The binder, a nanobody, covered a surface of a HicA family addiction module toxin where β-strands lie against a helix. Aromatic and aliphatic side chains make up the middle of this surface, with charged and polar residues around them. The structures and all effects on binding described here came from computational prediction, and should be read as plausible estimates rather than measurements.

Target sequence: MMKIQPTNWRTQVKIFEKYGCVFVRQRGDHLIFHHKNAKRAVVIPKYDEIPVTVIRNNMKTVGMTREEYFSILRSI

Starting binder sequence: QLQLQESGPGLVKPSETLSLTCTVSGGSISSIFVSWGWIRQPPGKGLEWIGHIYSNGYTDYNPSLENRVTISVDTSKNQFSLKLSSVTAADTAVYYCARREYDVDSGRYKEYRGQGTLVTVSS

Structure prediction before any mutation:
């Protein structure tokens, strides 16, 4: 089973934009995105190392599966 | 060169719908974090944001106007539009269309704004 690993914030931005997120605003060091299928915002902090818990929570928010996540990650 | 040109009626009767179109021409469409929006300036007053539309169809409207505003995009015509319903004399203003970019590296917004078009609400 492939494990989700930490990435830098730019990688997360690319992944979630490819999945249909759009940037709305920045608050402090947090980038706020919207996805049409989400009930709440997707938040990506501008960290060099994004914790896996943040990644998994954002995936749940937009309905992204592990398979979709790795497919997009490989395409970057 | 990117250019934005507003078009639409300059005179609108009270209670009717103000309808404007922005035609986008020139330049390649590229950027990170781009949205398309409308701004207005009533006579003798400051600029007021109306709203934005994003590439995925998400809209973000000024709360004071959100009940009356619709922004939409027509990609086949390279245009986006504003509809503002139930207008009153208070909606008389110069209306500008805009392309807004956020550069995440610099943390700065850049705005490309059209020349503006005056819309008067009058009987």
């Amino acid at each position: 089973m492939m494990k989700i690993q930490p990435t830098n914030w730019r990688t997360q931005v690319k992944i979630f934009e490819k999945y249909g997120c759009v940037f709305v605003r920045q608050r402090g060091d947090h980038l706020i995105f919207h996805h049409k299928n989400a009930k709440r915002a997707v938040v990506i902090p501008k960290y060099d190392e994004i914790p896996v818990t943040v990644i998994r929570n954002n995936m749940k928010t937009v309905g992204m599966t592990r398979e979709e996540y790795f497919s997009i990650l490989r395409s970057i | 060169q990117l250019q934005l040109q507003e078009s639409g009626p300059g005179l609108v009767k009270p209670s009717e719908t103000l309808s404007l179109t922005c035609t986008v021409s020139g330049g390649s469409i590229s950027s990170i974090f781009v949205s398309w929006g409308w701004i207005r300036q009533p006579p003798g007053k400051g600029l007021e944001w109306i709203g934005h539309i994003y590439s995925n169809g998400y809209t973000d409207y000024n709360p004071s106007l959100e009940n009356r505003v619709t922004i939409s995009v027509d990609t086949s015509k390279n245009q986006f539009s504003l509809k503002l319903s139930s207008v009153t004399a208070a909606d008389t203003a110069v209306y500008y269309c805009a392309r807004r970019e956020y550069d995440v590296d610099s943390g700065r917004y850049k705005e490309y704004r059209g020349q503006g078009t005056l819309v008067t609400v009058s009987s």

Residues were numbered sequentially along each chain, not by an antibody scheme. In the starting design, F33 of the binder's CDR1 lay against target V13, F23 and F33. In CDR2, Y54, N56 and Y58 together covered target V22, V24 and H34, and D60 formed a salt bridge with target R25. In CDR3, Y102 met target F23 and Q26, V104 rested on target W9 and L31, and D105 paired with target R10. Each variant was made from, and compared with, the best design up to that point, called the working design.

The CDR3 substitution Y102T was predicted to bind more weakly than the starting design and was not kept. The tyrosine had lain against target F23 and Q26 and hydrogen-bonded to Q26, whereas the threonine variant could not be placed reliably on the target. Threonine also has a hydroxyl, but it lacks the ring and is probably too short to reach the same partners.

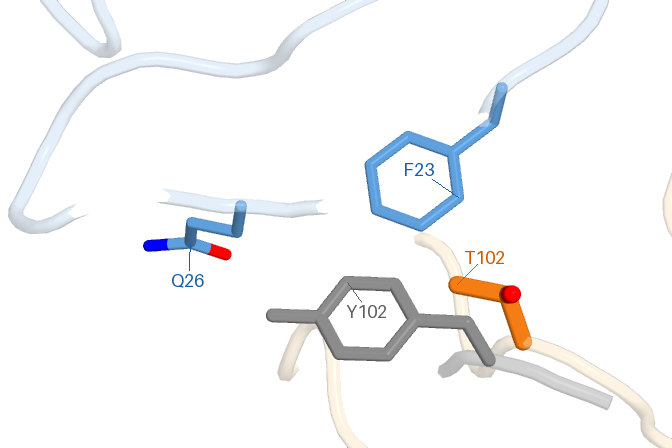
Y102T laid onto the earlier design's pose near target F23 and Q26, with the old side chain in gray, the new one in orange and target residues in blue. Dashes in these pictures mark polar contacts in a single prediction; the discussion ignores those that don't recur across predictions.

F33T/V104Y, which altered the binder's CDR1 and CDR3 together, was predicted to bind more tightly and became the working design. Binder T33 gave up the phenylalanine's hydrophobic contacts and only grazed target E17. Binder Y104 kept the valine's contacts with target W9 and L31 and its backbone hydrogen bond to target K46. It also took over target V13, F23 and F33 and added a hydrogen bond to target E17. Elsewhere, binder Y109 gained a hydrogen bond to the backbone of target V24. The smaller residue at position 33 may have made room for one ring to span the hydrophobic patch, but neither substitution was tried alone.

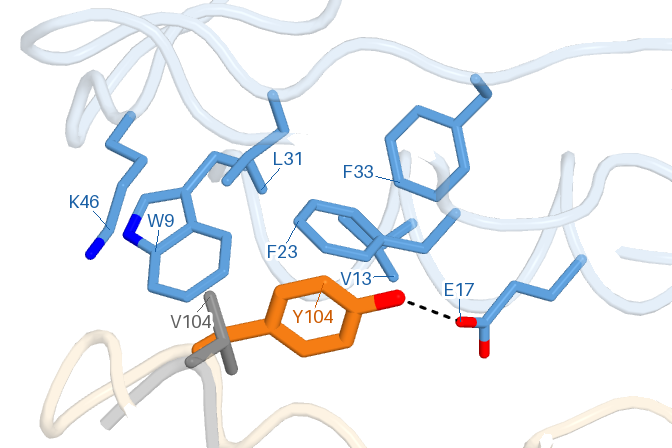
V104Y among target W9, V13, E17, F23, L31, F33 and K46.

With Y104S, the binder was predicted to bind much more weakly, and the tyrosine was retained. No dependable model of the complex emerged. Serine is far too small to cover the patch around target W9, V13, F23, L31 and F33, and its hydroxyl would probably fall short of target E17.

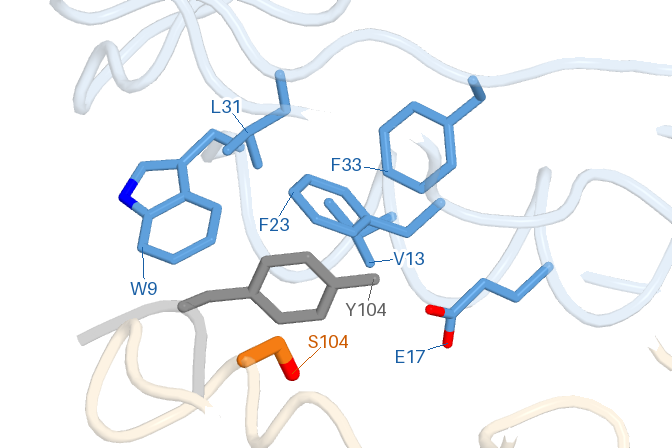
Y104S superimposed on the earlier design's pose, with target W9, V13, E17, F23, L31 and F33.

K110S, in CDR3, left predicted binding about the same and was not adopted. Neither the lysine nor the serine made a persistent contact with the target, which is consistent with a long, charged side chain being dispensable there.

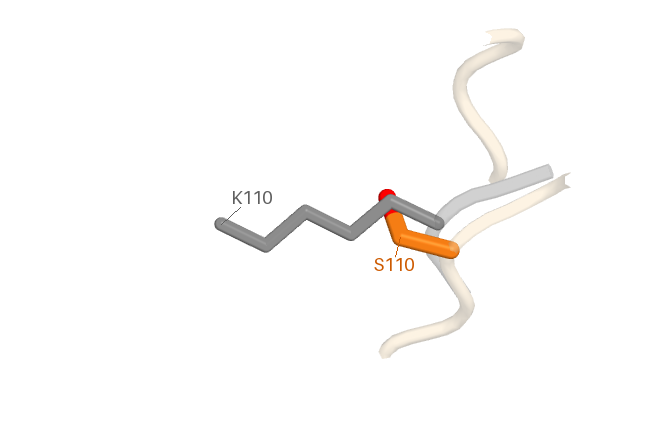
K110S, with no target residue near enough to be drawn.

The CDR2 variant Y58D was predicted to bind far more weakly and was discarded. The tyrosine ring had rested on target V24 and H34, and with aspartate the binder's position became uncertain. A short carboxylate offers little surface for packing and is costly to remove from water beside a valine, either of which could account for the loss.

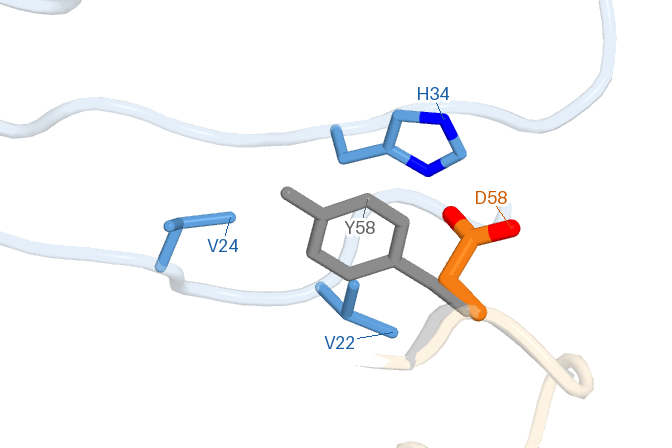
Y58D placed on the earlier design's pose beside target V22, V24 and H34.

Y104Q gave a binder predicted to bind much more weakly, so the working design stood. The variant had no well-defined binding geometry. Glutamine is longer than serine and could in principle donate a hydrogen bond to target E17, but its flexible, polar side chain was presumably a poor replacement for a flat ring on the hydrophobic patch.

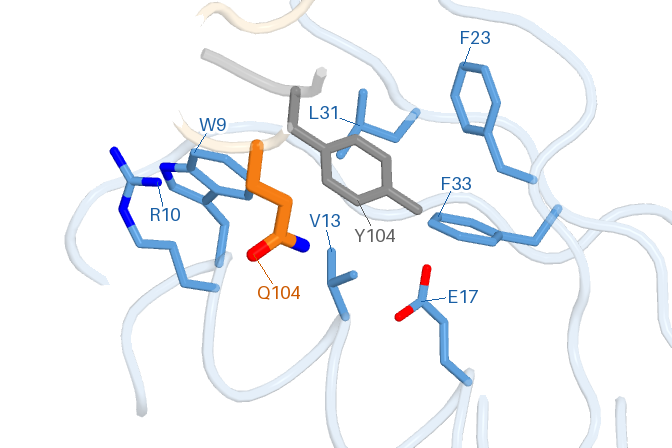
Y104Q overlaid on the earlier design's pose, with target W9, R10, V13, E17, F23, L31 and F33.

Y102F, which removed only a hydroxyl, was predicted to bind far more weakly and was dropped. Phenylalanine has the ring that had lain against target F23 and Q26 but cannot form the side-chain hydrogen bond to Q26, and the complex was no longer modelled with confidence. This suggested that the polar tip of binder Y102 mattered greatly and that a ring alone was insufficient.

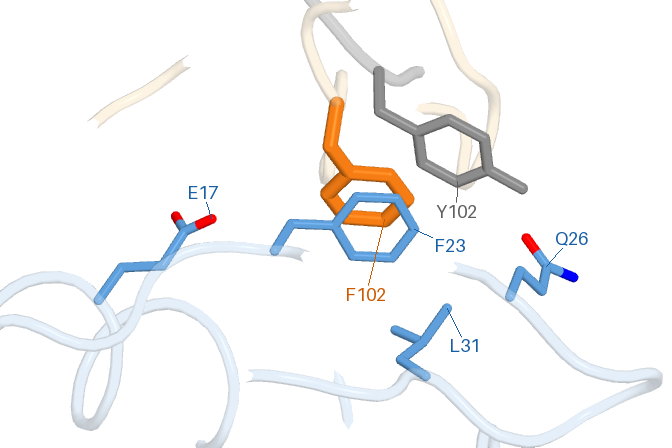
Y102F with target E17, F23, Q26 and L31.

For the CDR3 pair Y102D/Y109D, the prediction was much weaker binding, and both tyrosines stayed. Binder Y102 had engaged target F23 and Q26, while binder Y109 had touched target F23 and hydrogen-bonded to the backbone of target V24. The variant found no reliable placement. Exchanging two rings for negative charges near a phenylalanine was probably unfavorable, although the share of each substitution could not be determined.

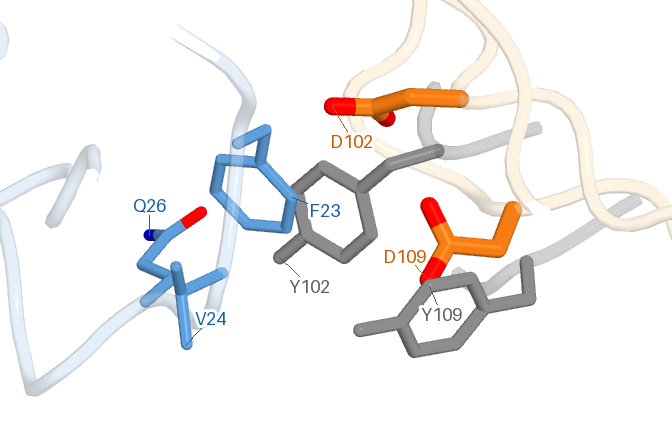
Y102D/Y109D laid onto the earlier design's pose, with target F23, V24 and Q26.

Y102H was predicted to bind more weakly and was not carried forward. Histidine preserved both the packing against target F23 and Q26 and the hydrogen bond to Q26, so the contacts alone did not explain the decline. The penalty was smaller than for phenylalanine, however, which supported the inference that this site favors a ring able to form a hydrogen bond.

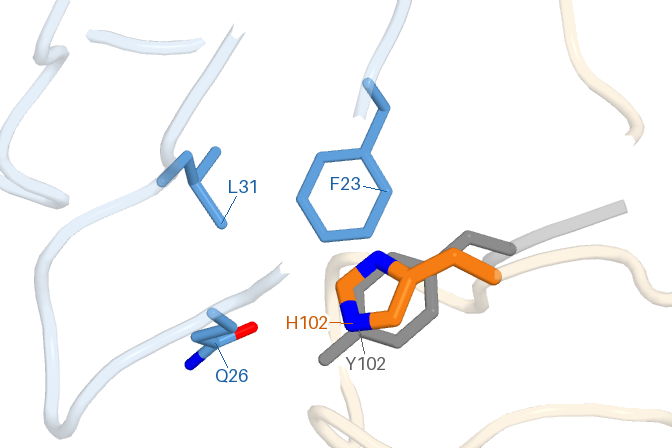
Y102H next to target F23, Q26 and L31.

Introducing two tryptophans, Y102W/Y104W, produced a variant predicted to bind more weakly, and it was set aside. The tyrosines had covered the hydrophobic patch and hydrogen-bonded to target Q26 and E17, but no trustworthy contacts could be assigned to their replacements. The indole ring is bulkier and carries its hydrogen-bond donor in a different place, so it may have fitted less well at either position or both.

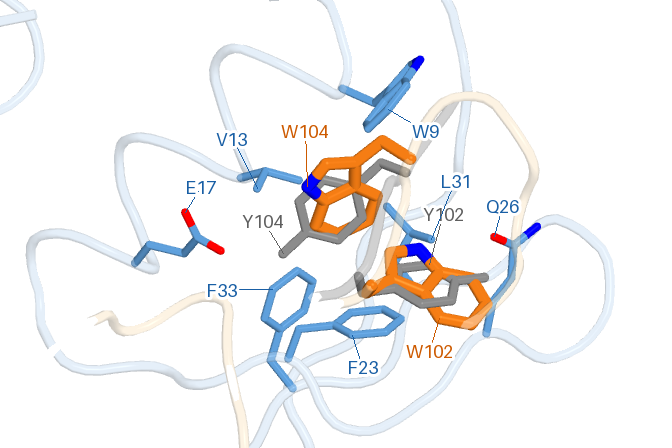
Y102W/Y104W with target W9, V13, E17, F23, Q26, L31 and F33.

Y102L/Y109F was predicted to bind much more weakly, leaving the working design unchanged. Both new side chains were hydrophobic and lacked the hydroxyl of the tyrosines, which had hydrogen-bonded to target Q26 and the backbone of target V24. The binding mode was unresolved. Given the result for Y102F, the change at binder position 102 might have sufficed, so little could be concluded about position 109.

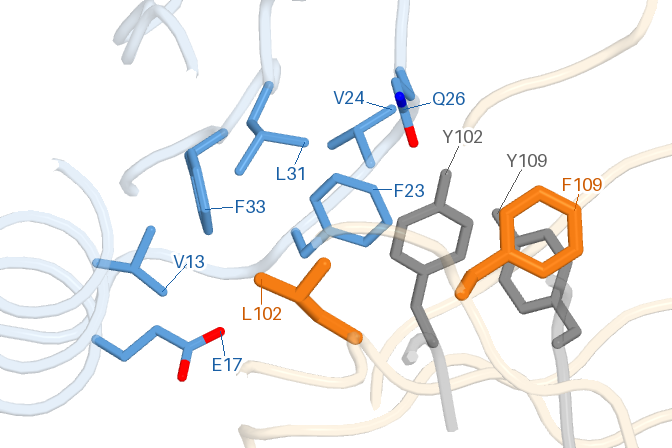
Y102L/Y109F with target V13, E17, F23, V24, Q26, L31 and F33.

After the CDR2 substitution D60E, the binder was predicted to bind more tightly, and this variant became the working design. Aspartate and glutamate each formed a salt bridge with target R25. The extra methylene may have let the carboxylate meet the arginine with better geometry or less strain, improving an existing interaction without adding a partner.

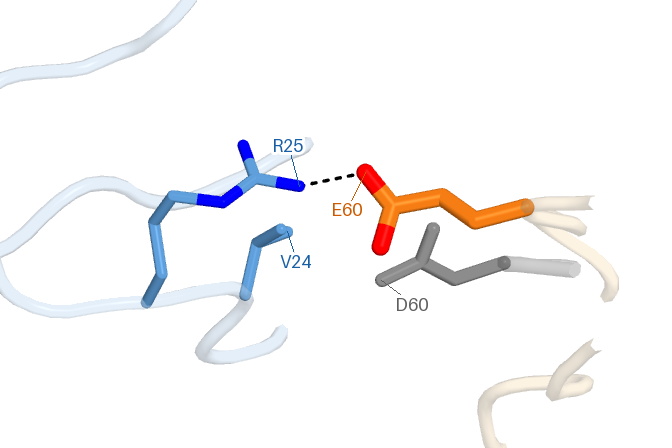
D60E beside target V24 and R25.

On this background, Y102L/Y109W was predicted to bind far more weakly and was rejected. Binder Y109 had only brushed target F23, V24 and R25 in the working design, whereas binder Y102 still held its packing and its hydrogen bond to target Q26. The variant could not be positioned with any certainty. Leucine at 102 was again a plausible cause, though it was never tested separately.

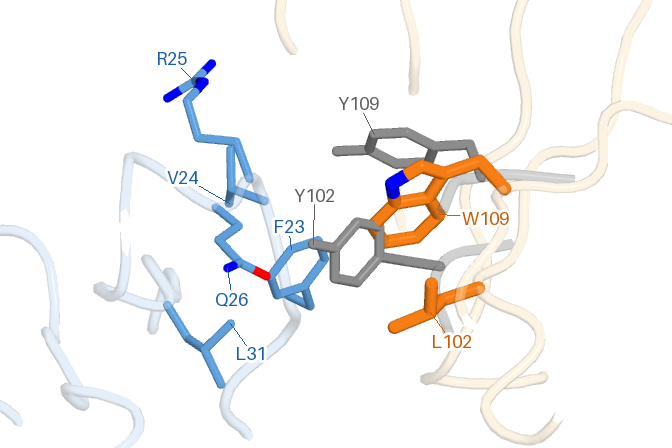
Y102L/Y109W superimposed on the earlier design's pose, with target F23, V24, R25, Q26 and L31.

Y54F, in CDR2, was predicted to bind more tightly and was taken into the working design. The tyrosine had contacted target V22 and V24, and the phenylalanine contacted only V22, so no added contact accounted for the gain. Unlike that of binder Y102, this hydroxyl had no hydrogen-bond partner on the target, and removing it may have made the ring easier to bury against valine.

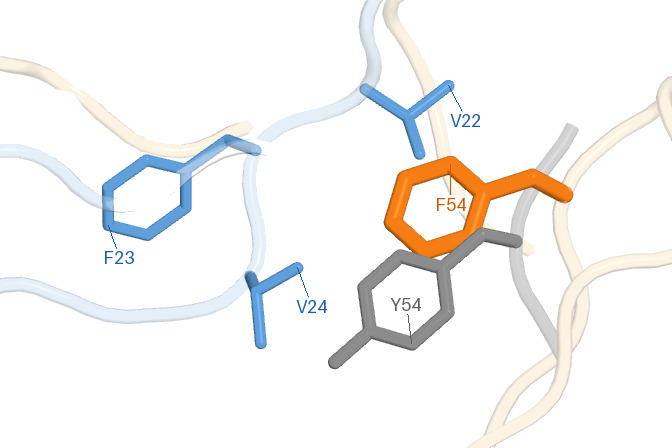
Y54F with target V22, F23 and V24.

The combination E60D/Y104T was predicted to bind much more weakly and was not retained. It reversed the earlier lengthening of the acid facing target R25 and removed the ring that covered the hydrophobic patch and bonded to target E17. No convincing arrangement of the complex remained. Both changes probably contributed, and the size of the loss resembled that with serine or glutamine at binder position 104.

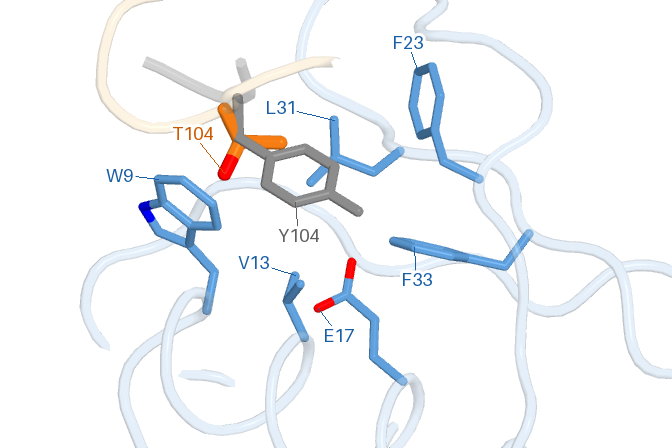
Y104T placed on the earlier design's pose, with target W9, V13, E17, F23, L31 and F33.

With F54R, predicted binding was weaker, and the phenylalanine stayed. Arginine maintained contact with target V22 and added a hydrogen bond to the backbone of target F23. That bond may not have repaid the cost of holding a flexible, charged group against a nonpolar surface. Together with Y54F, this pointed to a preference for a purely hydrophobic side chain at binder position 54.

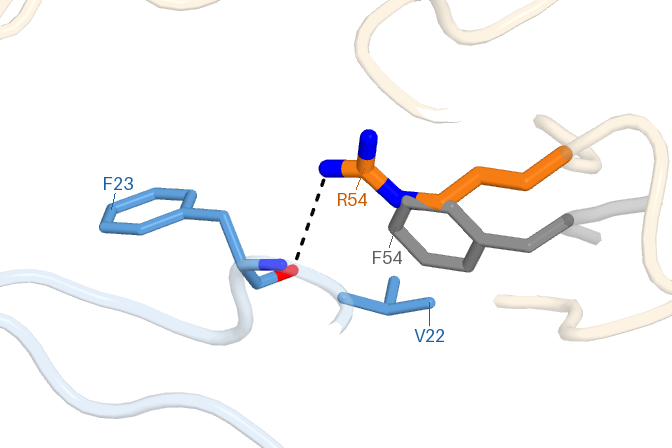
F54R beside target V22 and F23.

The CDR1 variant I32H was predicted to bind about as tightly as the working design, which was left as it was. Isoleucine had made only glancing contact with target E17 and V22. Histidine lay against target E17, hydrogen-bonded to the backbones of target E17 and C21, and formed a main-chain hydrogen bond with the backbone of target F23. These interactions brought no net predicted benefit, perhaps because they replaced comparable bonds to water.

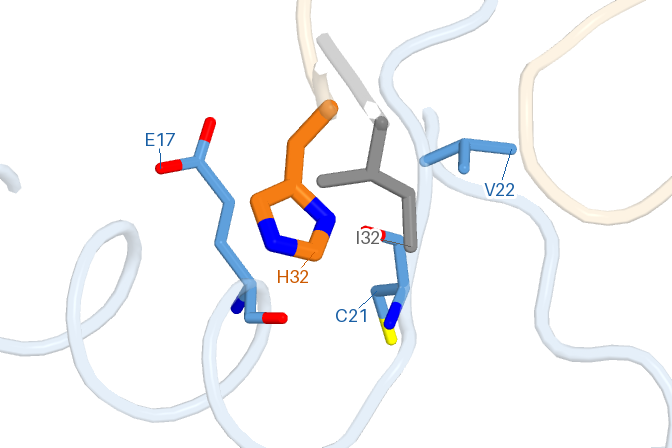
I32H, with the earlier binder laid onto the new pose, near target E17, C21 and V22.

E101D/E111Y, in CDR3, was predicted to bind more tightly and became the working design. Neither position was in stable contact with the target before or after. New contacts appeared elsewhere: binder I32 formed a backbone-to-backbone hydrogen bond with target F23, binder R100 bonded to the backbone of target V24, and binder Y102 reached target L31. The effect was presumably indirect, through the shape or seating of the loop, and could not be assigned to either substitution.

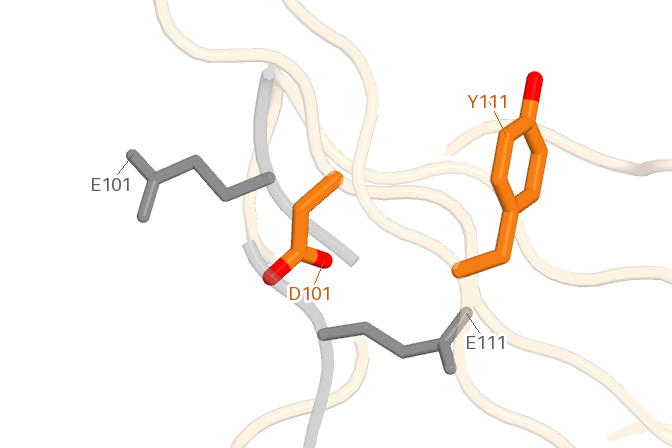
E101D/E111Y, with no target residue close enough to be shown.

N56W/Y109N, spanning CDR2 and CDR3, was predicted to bind far more weakly and was not kept. Binder W56 preserved the asparagine's contact with target V22 and its hydrogen bond to target H34, and also packed against that histidine. Binder N109 lost the tyrosine's hydrogen bond, by then directed to the backbone of target Q26, and made no lasting contact. Although binder R100 gained contact with target F23, binder I32 lost its backbone bond to that residue, binder F54 no longer touched it, and binder Y58 parted from target H34. Crowding by the tryptophan, loss of the tyrosine or both may have shifted the binder along the strand.

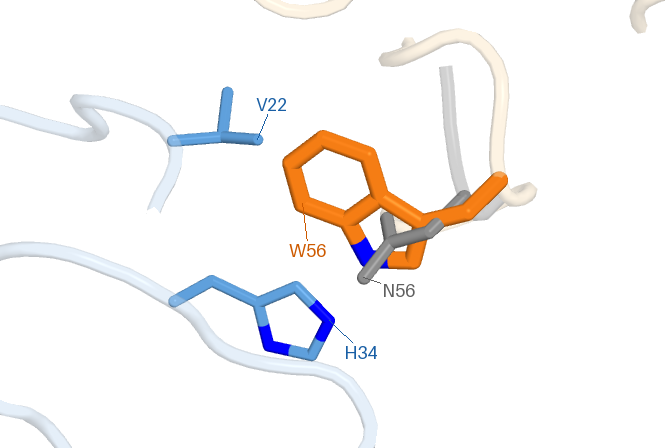
N56W, with the earlier binder laid onto the new pose, beside target V22 and H34.

The best design overall carried F33T/Y54F/D60E/E101D/V104Y/E111Y. It was predicted to bind much more tightly than the starting design, and its interface was modelled with confidence.

Final binder sequence: QLQLQESGPGLVKPSETLSLTCTVSGGSISSITVSWGWIRQPPGKGLEWIGHIFSNGYTEYNPSLENRVTISVDTSKNQFSLKLSSVTAADTAVYYCARRDYDYDSGRYKYYRGQGTLVTVSS

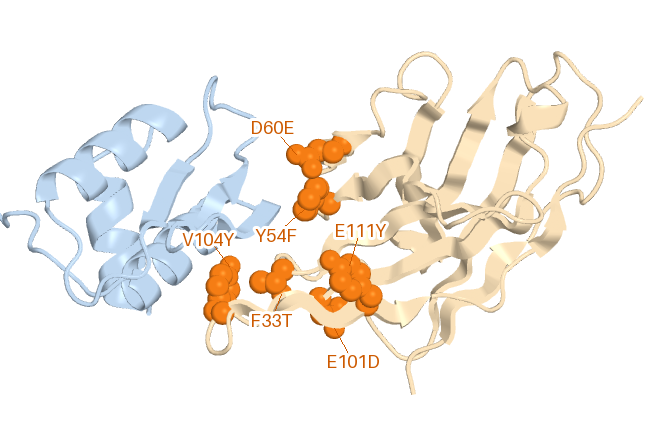
The whole final complex, with the target in pale blue, the binder in pale orange and the side chains that differ from the start as orange spheres.

Taken together, the predictions favored a binder anchored by two CDR3 tyrosines, each supplying a ring and a hydrogen bond. Binder Y104, introduced alongside a small residue at binder position 33, covered target W9, V13, F23, L31 and F33 and bonded to target E17. Binder Y102 lay on target F23, Q26 and L31 and bonded to Q26. In CDR2, the predictions favored a nonpolar ring at 54 over target V22 to V24, tyrosine over aspartate at 58 against target V24 and H34, and glutamate at 60 to pair with target R25. Binder I32, R100 and Y109 hydrogen-bonded to the backbone of the target strand, binder N56 to target H34, and binder D105 paired with target R10, although the value of these interactions was not isolated. Binder D101 and Y111 were favored as a pair despite lying outside the interface.

The changes to avoid, by the same predictions, were small or flexible polar residues at binder position 104, any of the tested replacements for tyrosine at 102, arginine at 54 and aspartate at 58. Every variant that introduced tryptophan or replaced binder Y109 also fared worse, always in combination with another substitution. Extra hydrogen bonds were not enough in themselves: predicted binding was best where hydrophobic rings covered the nonpolar middle of the site and polar groups of suitable length reached partners at its rim.